# Interface mutations in a minibinder against a Bacillus FERM domain-containing protein

The target was a FERM domain-containing protein from Bacillus, possibly a single domain of it. The site lay across several strands, their connecting loops and an adjoining helical region.

Target sequence: MIPMLEYKDILNQTLEVELILGSMYFTIKDEYRRYVHCVFSRNRAREFMRILSNREMAELLDQGGDLLRIRPLNDGYFGIEIESKGMDKGFAIDKQQAQELSNWFQRVHKL

Starting minibinder, 71 residues: MERYRVRVRNESVGDDAIEDGTIAQLPDGSFAFESDDGNVTPVHVSHINPIDDLIRFLQKYPIVLEARRLN

Predicted starting complex, target first:
Amino acid sequence: MIPMLEYKDILNQTLEVELILGSMYFTIKDEYRRYVHCVFSRNRAREFMRILSNREMAELLDQGGDLLRIRPLNDGYFGIEIESKGMDKGFAIDKQQAQELSNWFQRVHKL
Amino acid sequence: MERYRVRVRNESVGDDAIEDGTIAQLPDGSFAFESDDGNVTPVHVSHINPIDDLIRFLQKYPIVLEARRLN
């Protein structure tokens, strides 16, 4: 079982994606260990998947009031931005990372 | 060992699937959910301790629908 995905960027921020009882949990943590997060049901995670595949821009609000924004960037990058707890943080993933996230998501939801 | 009796949404079982069981803090400090069927699932949430804070966090979304502390 793959427990989570973890990516680091050039600013030493960390993007973590993992499952909590089948729900999809995103966290962006900065170099000072401050963090933002959001949690999506299986159906909302499928919507996130479709957005990545179609290279669309979108906002996804979780039921706790936390917000995830996705937008395509140049050269196949995607911007992921999370707003929670009065803070917002962004993390850019490259083309390979976006594909890995999509593949990981499809595998874990076939449980 | 600190434990909560819980009703959870466990989407690994199926969309909107509901299970009853126990969330417990293990001796290594990590958390796990044991369903009434006997299946044990890790519950990994970075940056959250103790178990009371974990339960409160999981109720927000919600993943934990009902909770009662056991001891």

All structures and changes in binding described here were computed, and none was measured. Each mutant was made from, and compared with, the best design up to that point, termed the current lead.

## The binder's first strand and the target's Leu21 loop

With E11G+S12R, the binder was predicted to bind the target far less avidly. Binder Glu11 had hydrogen-bonded to target Leu21 and Arg42, and binder Ser12 to the backbone of target Gly22. The mutant could not be placed reliably on the target. A flexible glycine beside a bulky arginine may have disturbed this binder loop.

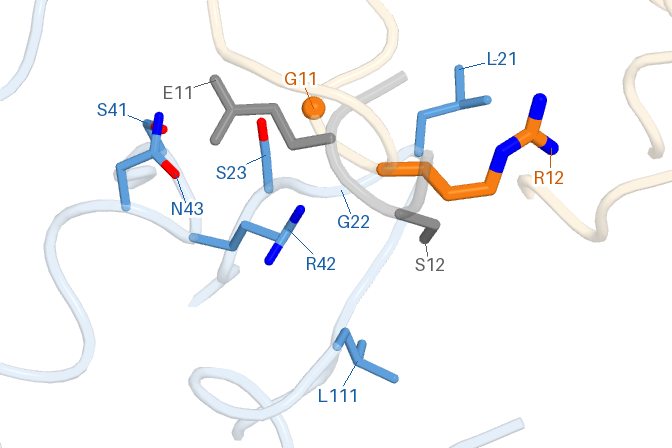
E11G+S12R, with old side chains in gray, new ones in orange and target residues, including Leu21, Gly22 and Arg42, in blue. Here and below, any dashes link polar atoms that lie close in one sampled model; the text counts only contacts that most of the models share.

When V8A+E11R was tried, modelled binding dropped sharply, and no dependable pose emerged. Binder Val8 had rested against target Leu21, and binder Glu11 against target Arg42. Either the smaller hydrophobic side chain or a positive charge beside that arginine could have been responsible.

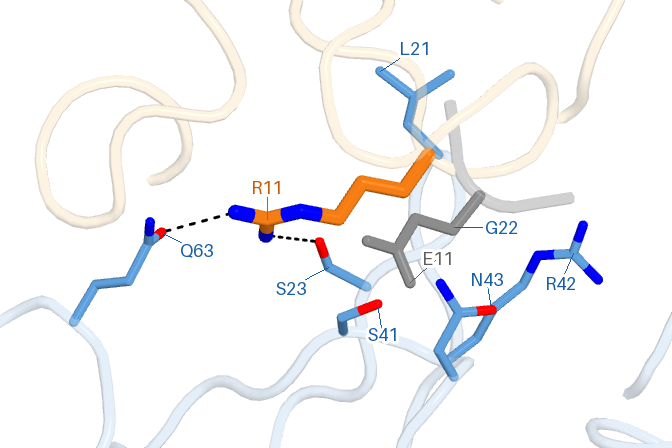
E11R near target Leu21, Gly22, Ser41 and Arg42.

For the N10M+I63V mutant, predicted binding deteriorated greatly. Binder Asn10 had touched target Leu21, while binder Ile63 had covered target Ile20, Leu21 and Ser23. The new pose was uncertain, but methionine lacks the amide of asparagine, and the shorter valine may have covered that patch less well.

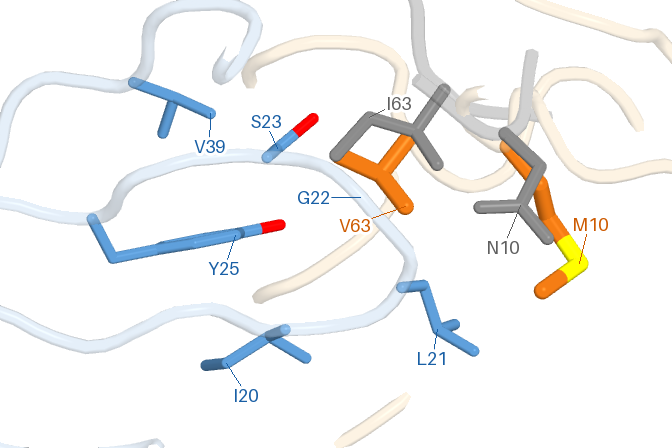
N10M+I63V beside target Ile20, Leu21 and Ser23.

With R9M+G14Y+I63M, the binder was expected to bind much more weakly, and its placement was unresolved. Binder Arg9 and Gly14 had only grazed target Leu21 and Arg42, respectively. Tyrosine may have restricted a loop suited to glycine, or methionine may have fitted less well than the branched binder Ile63. The starting design remained the current lead.

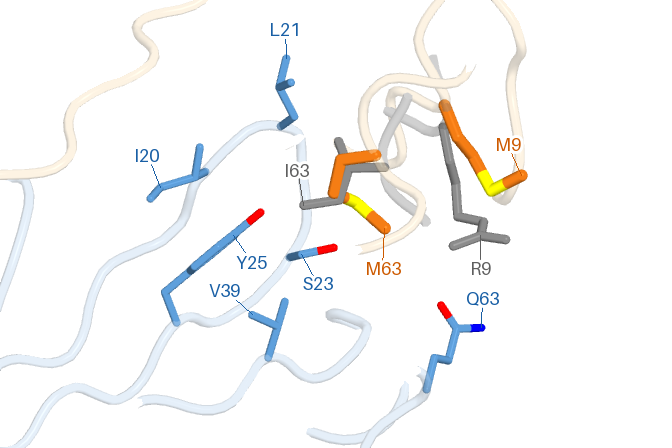
R9M+I63M with target Ile20, Leu21, Ser23 and Gln63.

## The target's strand face and the binder's surrounding positions

When D15E+S46R+P50K was tried, binding rose in the model. Binder Ser46 had scarcely reached the target, whereas Arg46 formed a salt bridge with target Glu16, despite the nearby positive charge of target Lys29. Binder His44 also gained a hydrogen bond to target Glu18. Binder Asp15 had paired with target Arg42 and Arg46, but Glu15 only brushed target Arg42 and Asn43, and binder position 50 made no lasting contact before or after.

The gains at the target's glutamates plausibly outweighed the lost salt bridges, although no mutation was isolated. All three were carried forward in the new current lead.

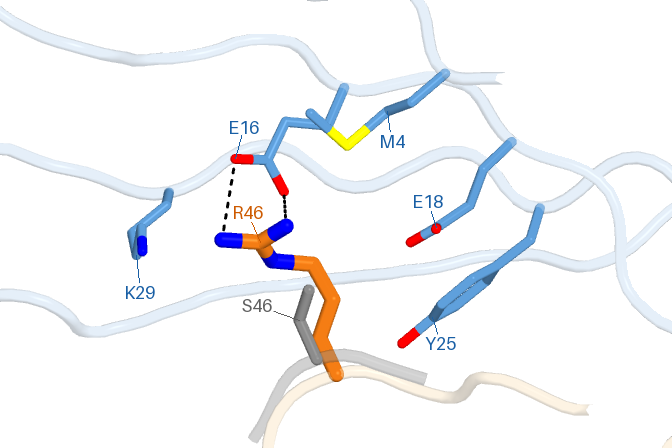
S46R facing target Glu16, Glu18, Tyr25 and Lys29.

For the F33M+R46H+F57M mutant, computed binding deteriorated. Binder His46 touched target Met4 and hydrogen-bonded to target Glu16, but the salt bridge was gone. Binder Met33 still met target Leu21, and binder Met57 kept target Tyr25 but lost His37, which also lost its hydrogen bond with binder Tyr61. Weaker charge pairing and reduced aromatic surface may both have contributed.

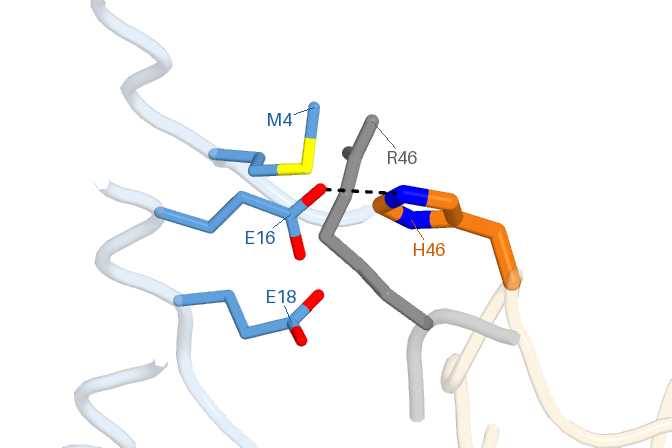
R46H near target Met4, Glu16 and Glu18, with the old binder laid onto the new pose.

With R9G+I63V, the binder was predicted to bind far less avidly, and no reliable complex was obtained. Binder Arg9 had made only marginal contact with target Leu21, but glycine can destabilize a strand. Valine at binder position 63 may again have left target Ile20 and Leu21 poorly covered, though its effect could not be separated.

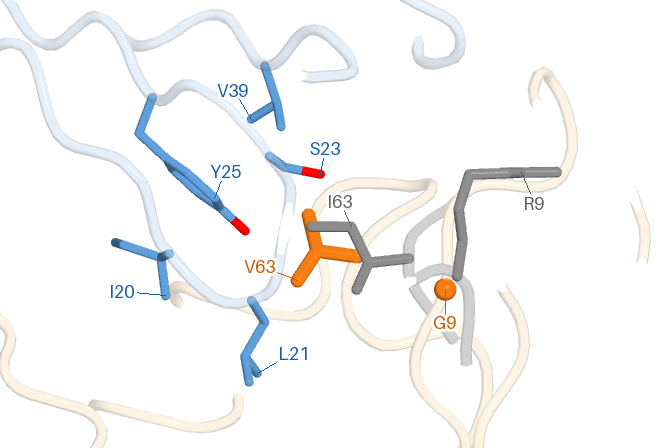
R9G+I63V near target Ile20, Leu21 and Ser23.

When T22I was tried, modelled binding held roughly steady. Neither threonine nor isoleucine at this position in the binder's second strand made persistent contact with the target, which probably explained the indifference. The mutation was not retained.

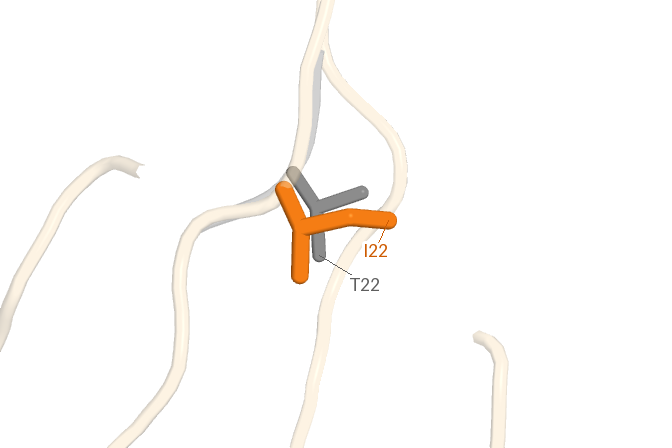
T22I, with no target residue close enough to be drawn.

## The binder's loops around Glu11 and His47

For the N10E+E11L mutant, predicted binding deteriorated severely, leaving no credible pose. Binder Asn10 and Glu11 had both engaged target Leu21, the latter through a backbone-to-backbone hydrogen bond. Leucine could in principle keep that bond, so the loss suggested that side-chain shape or the position of the negative charge near target Arg42 also mattered.

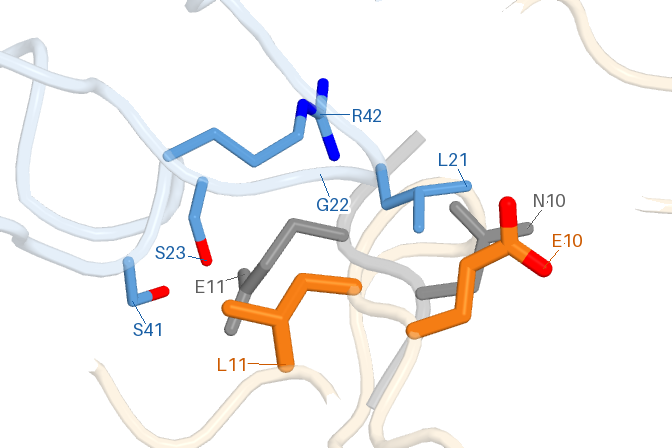
N10E+E11L beside target Leu21, Gly22 and Arg42.

With E11Q+G14E+H47I, the binder was expected to hold the target far more weakly. Binder Glu11 had lain against target Gly22, Ser41 and Arg42, while binder Gly14 had skimmed target Arg42, and binder His47 target Lys29 and Tyr35. No trustworthy pose remained. Removing the charge of Glu11 was one possible cause, and replacing the loop glycine another.

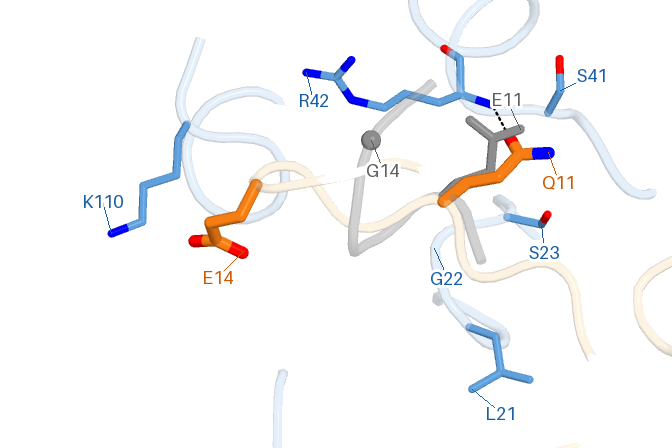
E11Q+G14E near target Leu21, Ser41, Arg42 and Lys110.

When H47M was tried, binding rose according to the model. Binder His47 had hardly reached target Tyr35, whereas Met47 settled against it, probably because a flexible, nonpolar side chain suits an aromatic ring. Binder Arg46 gained a backbone hydrogen bond to target Tyr25, although it sat less closely against target Glu16, and binder Val45 eased away from target Ile20 and Tyr25. This mutant became the current lead.

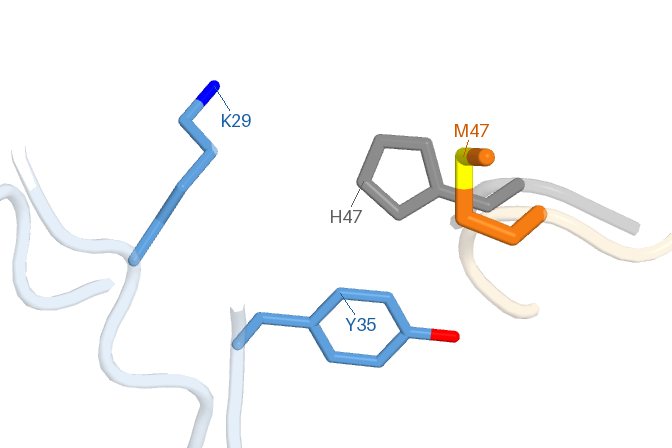
H47M beside target Lys29 and Tyr35.

## Binder positions 45 and 62

For the V45M mutant, computed binding deteriorated. Binder Met45 pressed against target Ile20 and Tyr25, which valine had touched only lightly, and contacts appeared elsewhere with target Met4, Tyr25 and Gly64. However, the hydrogen bonds from binder His44 to target Glu18 and from binder Arg46 to target Tyr25 disappeared. The longer side chain seemed to gain packing at the cost of displacing its own loop.

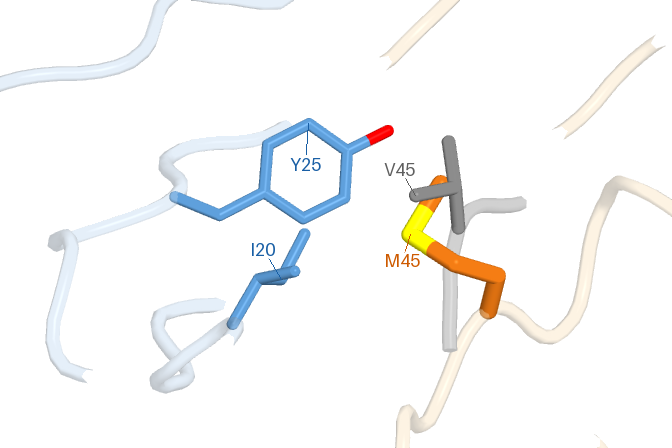
V45M against target Ile20 and Tyr25.

With P62G+R68E, the binder was predicted to bind far more avidly. Local contacts did not explain this: binder position 62 only grazed target Gln63 before and after, and position 68, in the binder's fifth strand, had no stable target partner. Elsewhere, binder Arg46 gained a salt bridge with target Glu18, and binder Lys60 and Tyr61 closed onto target Gly64 and Asp66, respectively.

Glycine may have relaxed the loop following the binder's helix, but the charge reversal could also have contributed. Both mutations entered the current lead.

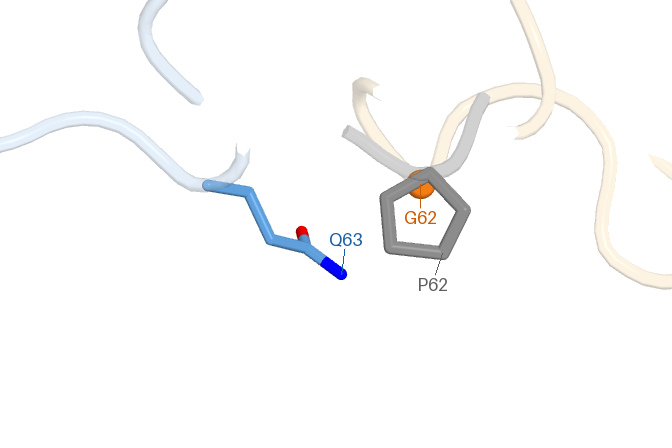
P62G next to target Gln63.

When V45Y was tried, modelled binding fell steeply, and the binder could no longer be positioned with confidence. In the current lead, binder Val45 had nestled against target Ile20 and Tyr25. Together with the milder loss for methionine, this suggested that the space suited a compact side chain and tolerated larger ones progressively less.

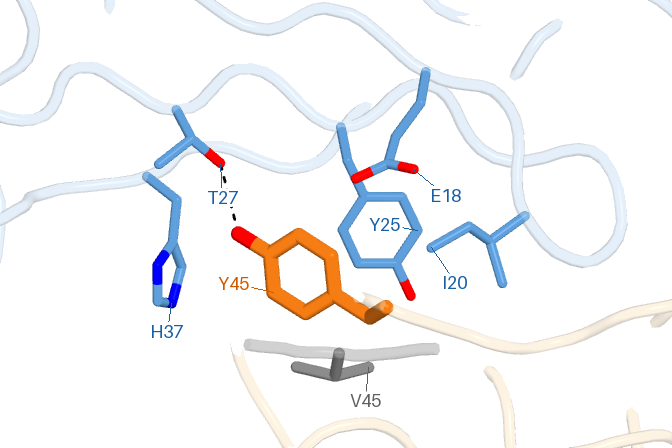
V45Y among target Glu18, Ile20, Tyr25, Thr27 and His37.

## Contacts around target Gly22 and Ser23

For the V8W+S12L mutant, predicted binding deteriorated greatly, with no well-defined pose. Tryptophan may have been too large for the place binder Val8 had occupied against target Leu21. Leucine, for its part, lacked the hydroxyl that probably let binder Ser12 hydrogen-bond to the backbone of target Gly22.

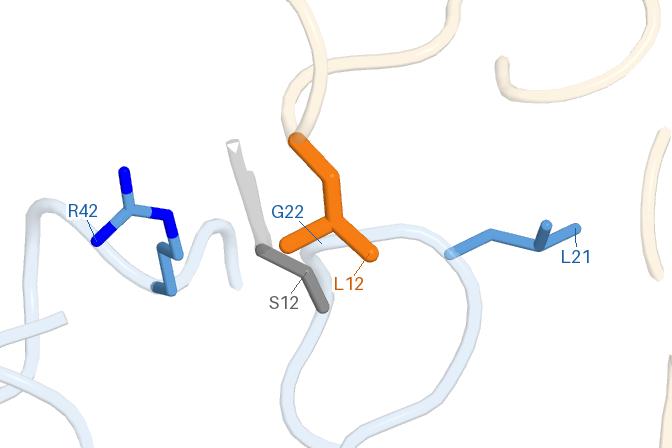
S12L near target Leu21, Gly22 and Arg42.

With R9F+S12A+P42T, the binder was expected to bind much less avidly. In the current lead, binder Arg9 and Ser12 had hydrogen-bonded to target Ser23 and Gly22, respectively, but their replacements made only glancing contacts. Binder Thr42 lost the contact of proline with target Ile2. Salt bridges from binder Glu15 to target Arg46 and from binder Arg46 to target Glu18 also vanished, so the penalty probably reflected several losses together.

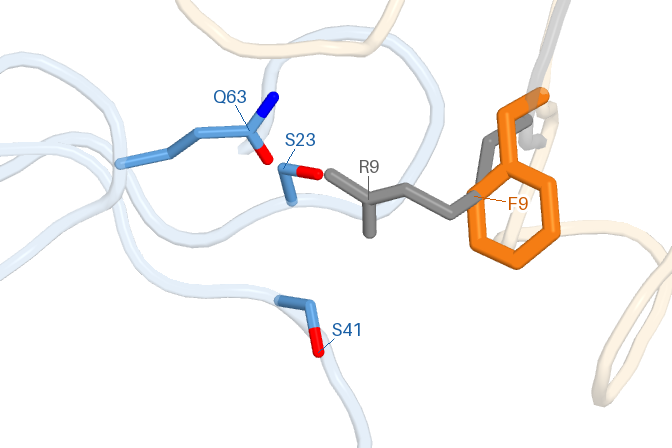
R9F near target Ser23, Ser41 and Gln63.

## The interface as a whole

The best design carried D15E+S46R+H47M+P50K+P62G+R68E. It was predicted to bind far better than the starting design, and its interface was modelled with confidence.

Final sequence: MERYRVRVRNESVGEDAIEDGTIAQLPDGSFAFESDDGNVTPVHVRMINKIDDLIRFLQKYGIVLEAERLN

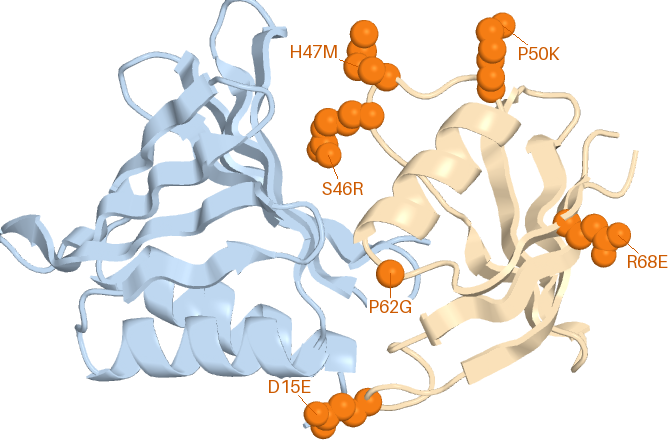
The final complex, with the target in pale blue, the binder in pale orange and side chains that differ from the start as orange spheres.

The predictions favored a binder that enclosed target Leu21, here with Val8, Asn10, Phe33, Thr41, Val43 and Ile63. Beside this cluster, they favored polar binder residues: Arg9 bonding to target Ser23, Glu11 and Ser12 bonding to the target backbone, and an acidic residue at position 15 facing target Arg46.

Across the target's strands, the preferred binder offered a compact Val45 to target Ile20 and Tyr25, a positive Arg46 to target Glu16 and Glu18, and a pliable, nonpolar Met47 to target Tyr35. The aromatic binder residues Phe57 and Tyr61 engaged target His37 and Val39, with the tyrosine also hydrogen-bonding to target Asp66. Binder Gly62 and Glu68 were favored as a pair.

The predictions argued most directly against enlarging binder Val45. They also disfavored every mutant that altered binder positions 8 to 12, Gly14 or Ile63, although those mutations always came in combination, so the evidence supported preserving the region around target Leu21 as a unit.